An aspartate ends the target chain, closing a short glutamate, phenylalanine, aspartate tail that forms part of the binding site. The target is a CENP-V/GFA domain-containing protein from Burkholderiales, and the binder is a nanobody.

Target sequence: MKPLLAGGCLCGAVHYSVKDEFIYALNCHCSNCRRATGSAFKPFAGIERDKLCITQGKDNLLIFGDERASHDVHCKTCGSLMFSVVRHGEFVHVTLGTLTDTPTIRPTAHIFVGSKAAWHAITDQLPQHEEFD

Starting nanobody: QWQLVESGGGLVQAGGSLRLSCTASGFTRRPSLMGWYRQTAGNEREWVALIMFSGLTYYADSVKGRFTISRDNAKNTVYLQMNSLKPEDTAVYYCTAVIASDGERDEYQYWGQGTPVTVSS

Folding the sequences together gives this model.
């Protein structure tokens, strides 16, 4: 049984747990991810939705998007983007920066690099893809 | 209309091998990720192996070293070579395809009908 990892928002109002069973991890350079995080890219890891649980602050969430479809889950107080719900609610992409425990998985590629911020240079040797792959 | 057509399932003795295939057709965009999940009676569907269009592969711990996923992009077909099969691998194997439409935020995931695999002891 894999251990549970802890994560949460900046202000501490929202905490979540997730099994250390991520399927993939990627650095997304798409414009939506850059604007949603305020960063050059979104490092995230994907896992089934039922392996993540909000452990504190369920009533302090801000949802951006259709809750029955793909949407972003933020802390209502501090704005941290903790994870995105995708695939019609069956899967999540956890924003790696909101984990307080270190997952075993590491990002293996950059995706959507055609939308990479012009002021950011990729200096690692990971593969770079124009789209999700 | 889109289709995911699986083939290659069946009955095999423990220690044996099977090769599953899945062909995607009729999608308006090429799938960015394809692969296999499996489901045993009374349990939730679990992932097995995934492959990106680029060729990057991911495997569940329970199948690493025994299963190999590959992709023929010209045929829009993925293959799962299953070696050293165990009775615990008995399941219905489902092909899946993911279409990323707006970055990672608005993905669609599609499923085949499933192909049964039985590994007898």

Numbering runs sequentially along each chain and follows no antibody scheme. All structures are computed, and each swap's effect is deduced from the modelled interface, not measured.

At the start, the binder's CDR1 and CDR2 loops meet the target's tail, Glu131, Phe132 and Asp133, while CDR3 reaches target Lys42, Arg87 and His93. Each mutant is compared with the parent sequence, meaning the best design so far.

What does Arg105Leu do in CDR3?

Result: Predicted affinity increases, and this mutant becomes the parent sequence. The arginine makes a backbone hydrogen bond to target Ser70, whereas leucine rests against Ser70 and His71. Binder Ser54 also gains a hydrogen bond to the backbone of target Asp133. A compact nonpolar side chain may suit this patch better than a long, charged one.

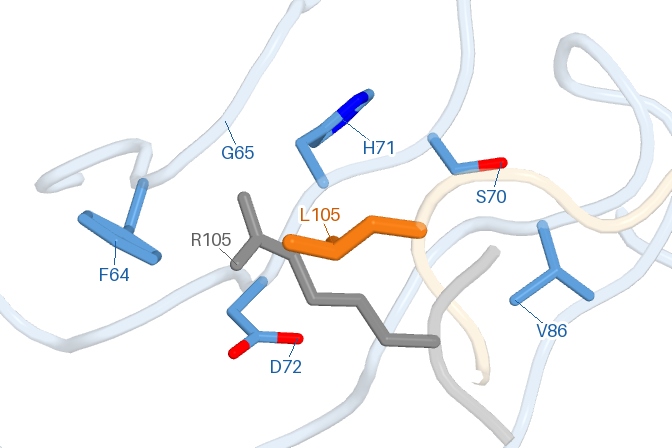
Arg105Leu, with the old side chain gray, the new one orange and target residues, including Ser70 and His71, blue. Here and below, any dashes link polar atoms that lie close in one sampled model; only those that persist from model to model count as bonds in the text.

How does an acid fare in CDR1, with Ser32Glu?

Result: The predicted effect is strongly negative. The small serine lies against target Phe132, and with glutamate the binder can no longer be placed reliably. Phe132 sits between Glu131 and Asp133, so charge repulsion and added bulk are both plausible causes.

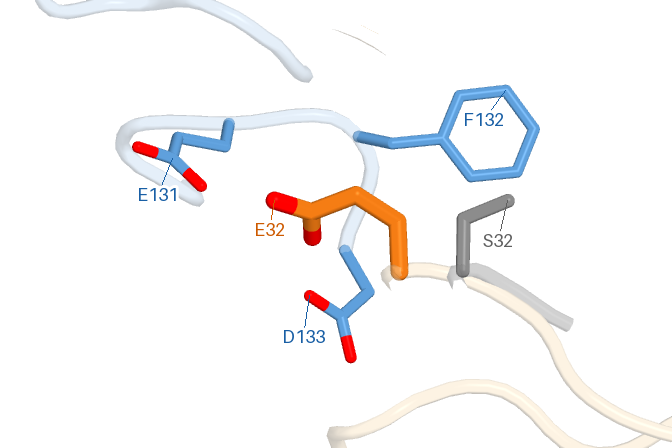
Ser32Glu beside target Glu131, Phe132 and Asp133.

What happens when Ser101Tyr adds a ring to CDR3?

Result: The swap is predicted to diminish binding. Serine has no consistent target partner, and tyrosine only grazes target Phe112. Elsewhere, binder Trp47 gains packing on target Glu48 and Phe91, but binder Asp61 loses its salt bridge to target Lys2. The ring seems to rearrange the interface while adding little itself.

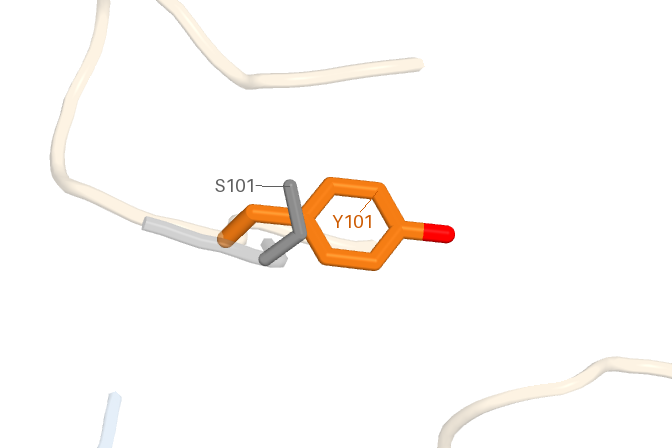
Ser101Tyr, with the old binder overlaid on the new pose and no target residue near enough to draw.

And Met52Lys, in CDR2?

Result: Predicted affinity decreases sharply. Methionine nestles against target Leu26 and Asp133, while the lysine mutant finds no dependable binding position. Even with an acid nearby, placing a charge against nonpolar Leu26 probably costs too much.

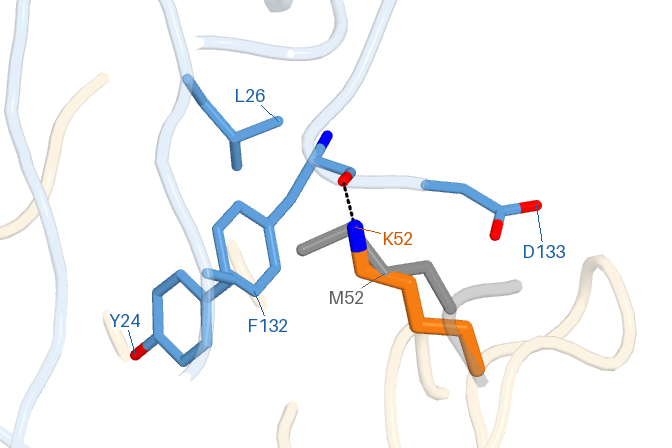
Met52Lys among target Tyr24, Leu26, Phe132 and Asp133.

What comes of shortening a CDR3 side chain with Glu104Ser?

Result: The predicted effect is negative. Glutamate forms a salt bridge with target Lys42 and hydrogen bonds with His93 and Ser70; serine merely brushes target Asn32. Those polar partners apparently outweigh any repulsion between the glutamate and nearby target Asp72.

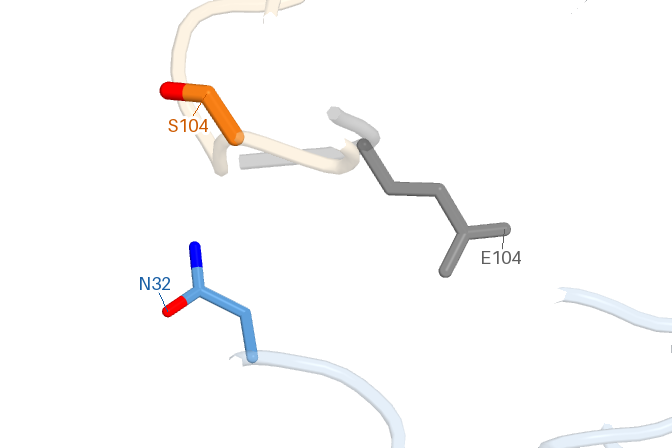
Glu104Ser near target Asn32, with the old binder overlaid on the new pose.

What if Arg30Tyr trades a CDR1 charge for a ring?

Result: Predicted affinity decreases. Arginine forms salt bridges with target Glu131 and Asp133, whereas tyrosine finds no lasting contact. The binder shifts, and its Met52 also loses its packing on Asp133. This suggests that positive charge helps hold the acidic tail.

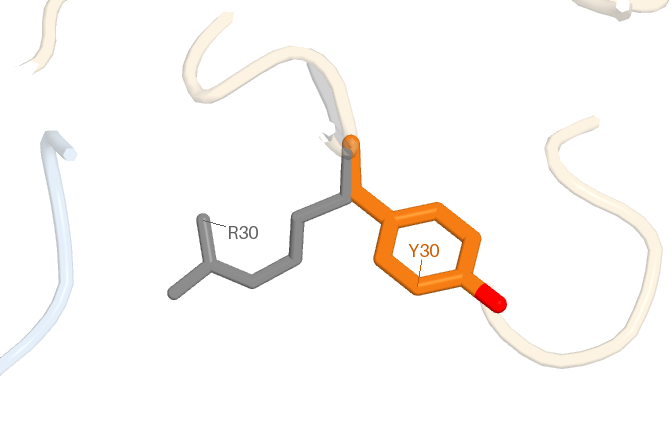
Arg30Tyr, with the old binder superimposed on the new pose and no target residue in drawing range.

Back at binder position 32, how does Ser32Asp compare with the parent sequence?

Result: It is predicted to diminish binding, though less severely than glutamate. Aspartate keeps serine's contact with target Phe132, but the binder moves, parting its Arg30 from target Asp133 and its Met52 from target Leu26. Both acids do worse than serine, consistent with repulsion from the tail.

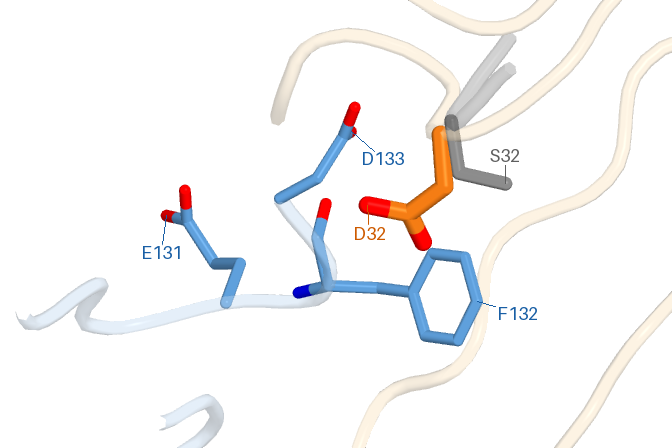
Ser32Asp next to target Glu131, Phe132 and Asp133.

What does the extra size of Val98Tyr mean for CDR3?

Result: The predicted effect is negative. Valine and tyrosine both lean on target Arg87, but with tyrosine the binder repositions. Despite new packing by binder Leu33 and Trp47, its Arg30 loses target Glu131 and its Met52 loses target Leu26. The ring may need more room than the original arrangement allows.

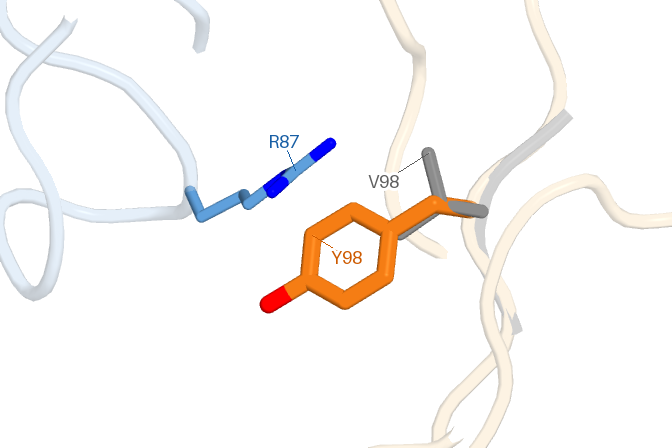
Val98Tyr at target Arg87, with the old binder laid over the new pose.

What follows when Phe53Arg replaces a CDR2 ring with a charge?

Result: The swap is predicted to boost binding and joins Arg105Leu in the parent sequence. Phenylalanine simply lies against target Asp133; arginine keeps that contact and adds a salt bridge to target Glu131. Binder Arg30 gives up its salt bridges to the tail, so position 53 may be the better place from which to offer a positive charge.

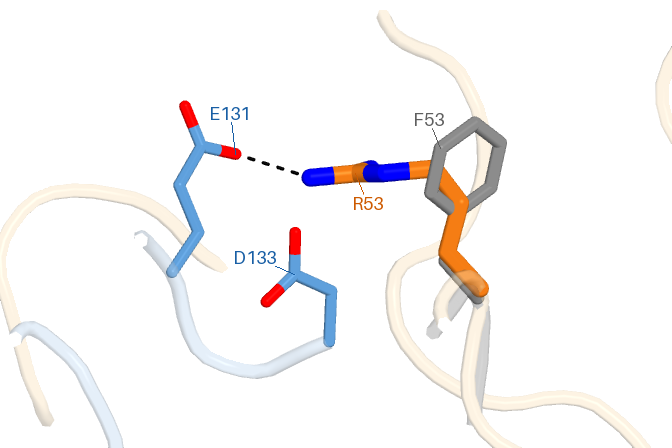
Phe53Arg with target Glu131 and Asp133.

How does arginine behave one position earlier, in Met52Arg?

Result: Predicted affinity decreases greatly. In this parent sequence, methionine touches target Leu26, Phe132 and Asp133; with arginine, no trustworthy arrangement of the complex emerges. As with lysine, the likely problem is a charge in a largely nonpolar spot. Neighbouring positions can need quite different chemistry.

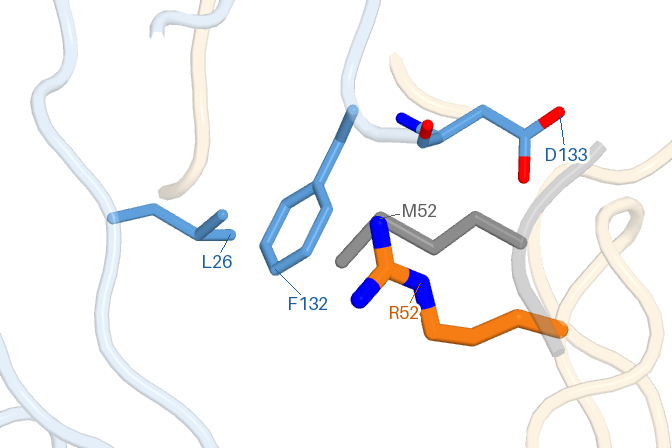
Met52Arg beside target Leu26, Phe132 and Asp133.

What about an aromatic side chain there, Met52Phe?

Result: Predicted affinity is essentially unchanged, and methionine stays. Phenylalanine retains the contacts with target Leu26, Phe132 and Asp133 and adds Tyr24, while binder Arg29 loses a salt bridge to target Glu131. The gain and the loss may cancel.

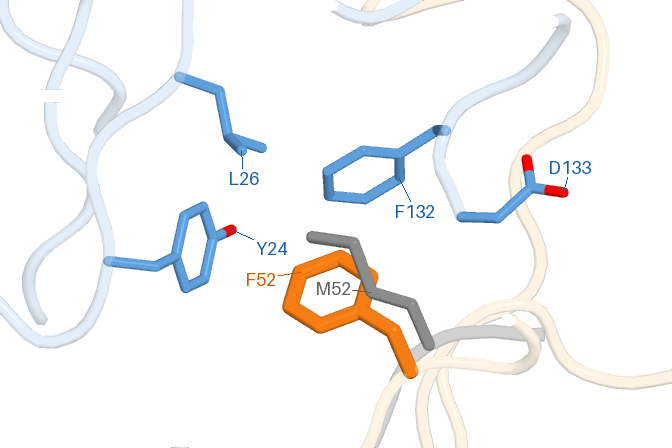
Met52Phe among target Tyr24, Leu26, Phe132 and Asp133.

What does Asp102Leu do as it makes CDR3 less polar?

Result: Its predicted effect is negative. Aspartate makes a backbone hydrogen bond to target Asn32, and leucine has no stable contact with the target. Side chains influence loop shape, which may be how this swap costs a backbone bond.

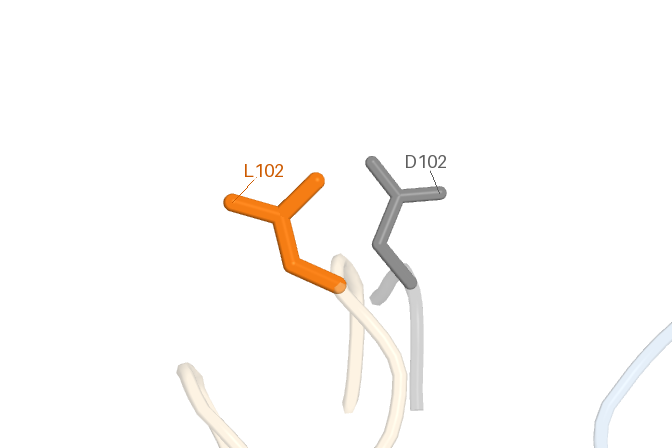
Asp102Leu, with no target residue close enough to show.

Returning to CDR2, how does Ser54Asp turn out?

Result: Predicted affinity decreases. Serine touches target His129 and Asp133 and hydrogen bonds to the backbone of Asp133. Aspartate gains a hydrogen bond to His129 but lets go of Asp133, as one might expect of like charges.

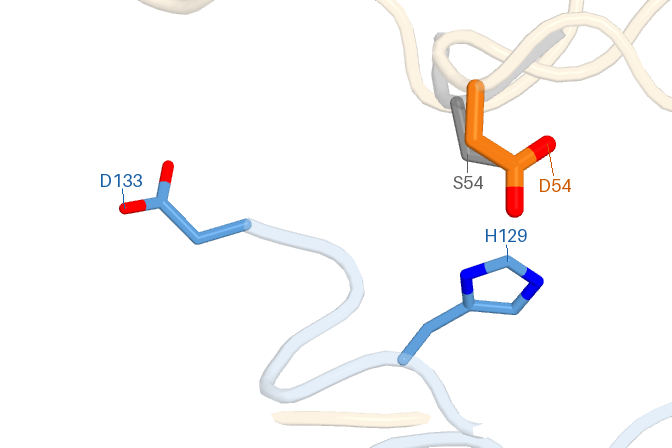
Ser54Asp with target His129 and Asp133.

What is the effect of Gln109Leu, near the end of CDR3?

Result: It is predicted to diminish binding substantially. Glutamine both lies against target Arg87 and hydrogen bonds to it, and the leucine mutant's placement is uncertain. Leucine's side chain is of similar size but cannot hydrogen bond, so the polar amide is probably what matters.

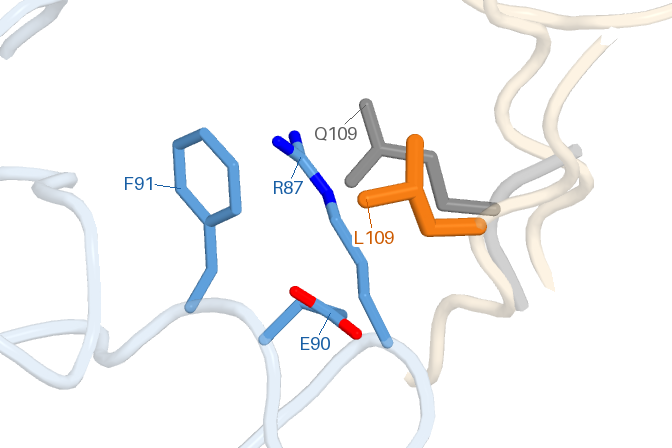
Gln109Leu near target Arg87, Glu90 and Phe91.

What does a basic residue do at binder position 54, in Ser54Lys?

Result: The predicted effect is positive, and the swap is carried into the parent sequence. Lysine preserves serine's packing on target His129 and Asp133 and the backbone-to-backbone hydrogen bond, and it adds a salt bridge to Asp133. Binder Leu33, Tyr37 and Leu56 also settle against target Tyr24, Glu48 and His129, respectively. Set beside Ser54Asp, this points to the sign of the charge as the deciding factor.

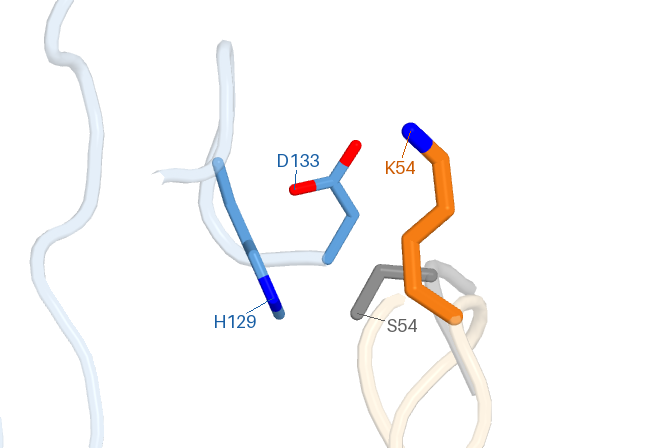
Ser54Lys alongside target His129 and Asp133.

What happens when Tyr58Phe removes a hydroxyl from CDR2?

Result: Predicted affinity decreases. Either ring rests on target Tyr24, but only tyrosine hydrogen bonds to target Thr108. Binder Leu33 and Leu56 also lose their contacts with target Tyr24 and His129, so the hydroxyl may help seat this whole region.

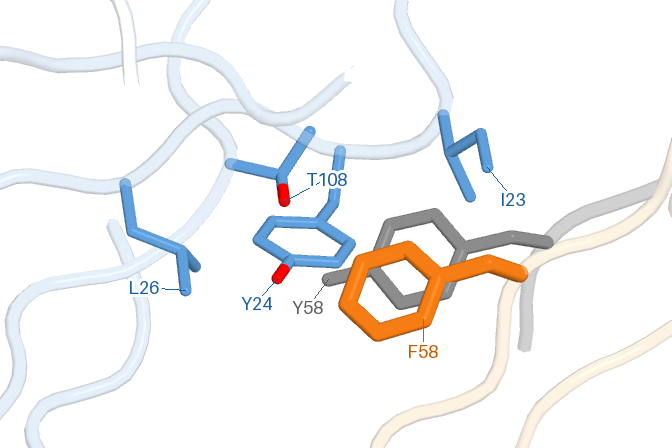
Tyr58Phe amid target Ile23, Tyr24, Leu26 and Thr108.

How does Met52Phe fare now that the parent sequence carries Lys54?

Result: The predicted effect is strongly negative. Methionine here touches target Phe132 and Asp133, and phenylalanine adds Tyr24 and Leu26, but binder Leu33 and Leu56 come away from target Tyr24 and His129. These contacts alone do not explain so large a drop. The same swap is neutral alongside Ser54, so its effect evidently depends on its neighbours.

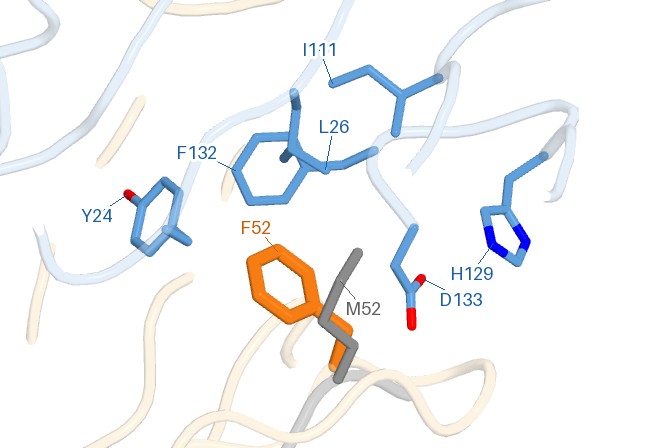
Met52Phe with target Tyr24, Leu26, Ile111, His129, Phe132 and Asp133.

The best design overall is Arg105Leu + Phe53Arg + Ser54Lys. Its predicted binding is far better than that of the starting nanobody, and its interface is modelled with moderate confidence.

Final sequence: QWQLVESGGGLVQAGGSLRLSCTASGFTRRPSLMGWYRQTAGNEREWVALIMRKGLTYYADSVKGRFTISRDNAKNTVYLQMNSLKPEDTAVYYCTAVIASDGELDEYQYWGQGTPVTVSS

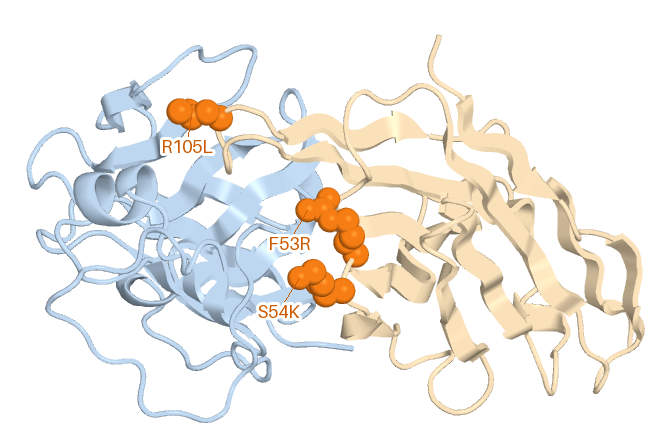
The whole final complex, with the target pale blue, the binder pale orange and the side chains of Arg105Leu + Phe53Arg + Ser54Lys as orange spheres.

So what does this target want from a binder? The predictions favor positive charge facing its acidic tail: binder Arg29 pairs with target Glu131, Arg53 with Glu131 and Asp133, and Lys54 with Asp133. Against target Phe132, they favor a small, neutral serine at binder position 32 and a flexible, nonpolar methionine at 52.

Elsewhere they favor specific polar partners: binder Tyr58 for target Thr108, binder Glu104 for target Lys42 and His93, and binder Gln109 for target Arg87. In CDR3 they also prefer aspartate at 102 and leucine at 105, although neither keeps a steady target contact in the final model.

The swaps to avoid, by these predictions, are acids at binder positions 32 and 54, positive charges at 52, phenylalanine at 52 alongside Lys54, bulky tyrosines at 98 and 101, and those that give up a salt bridge or hydrogen bond without making a useful contact in its place.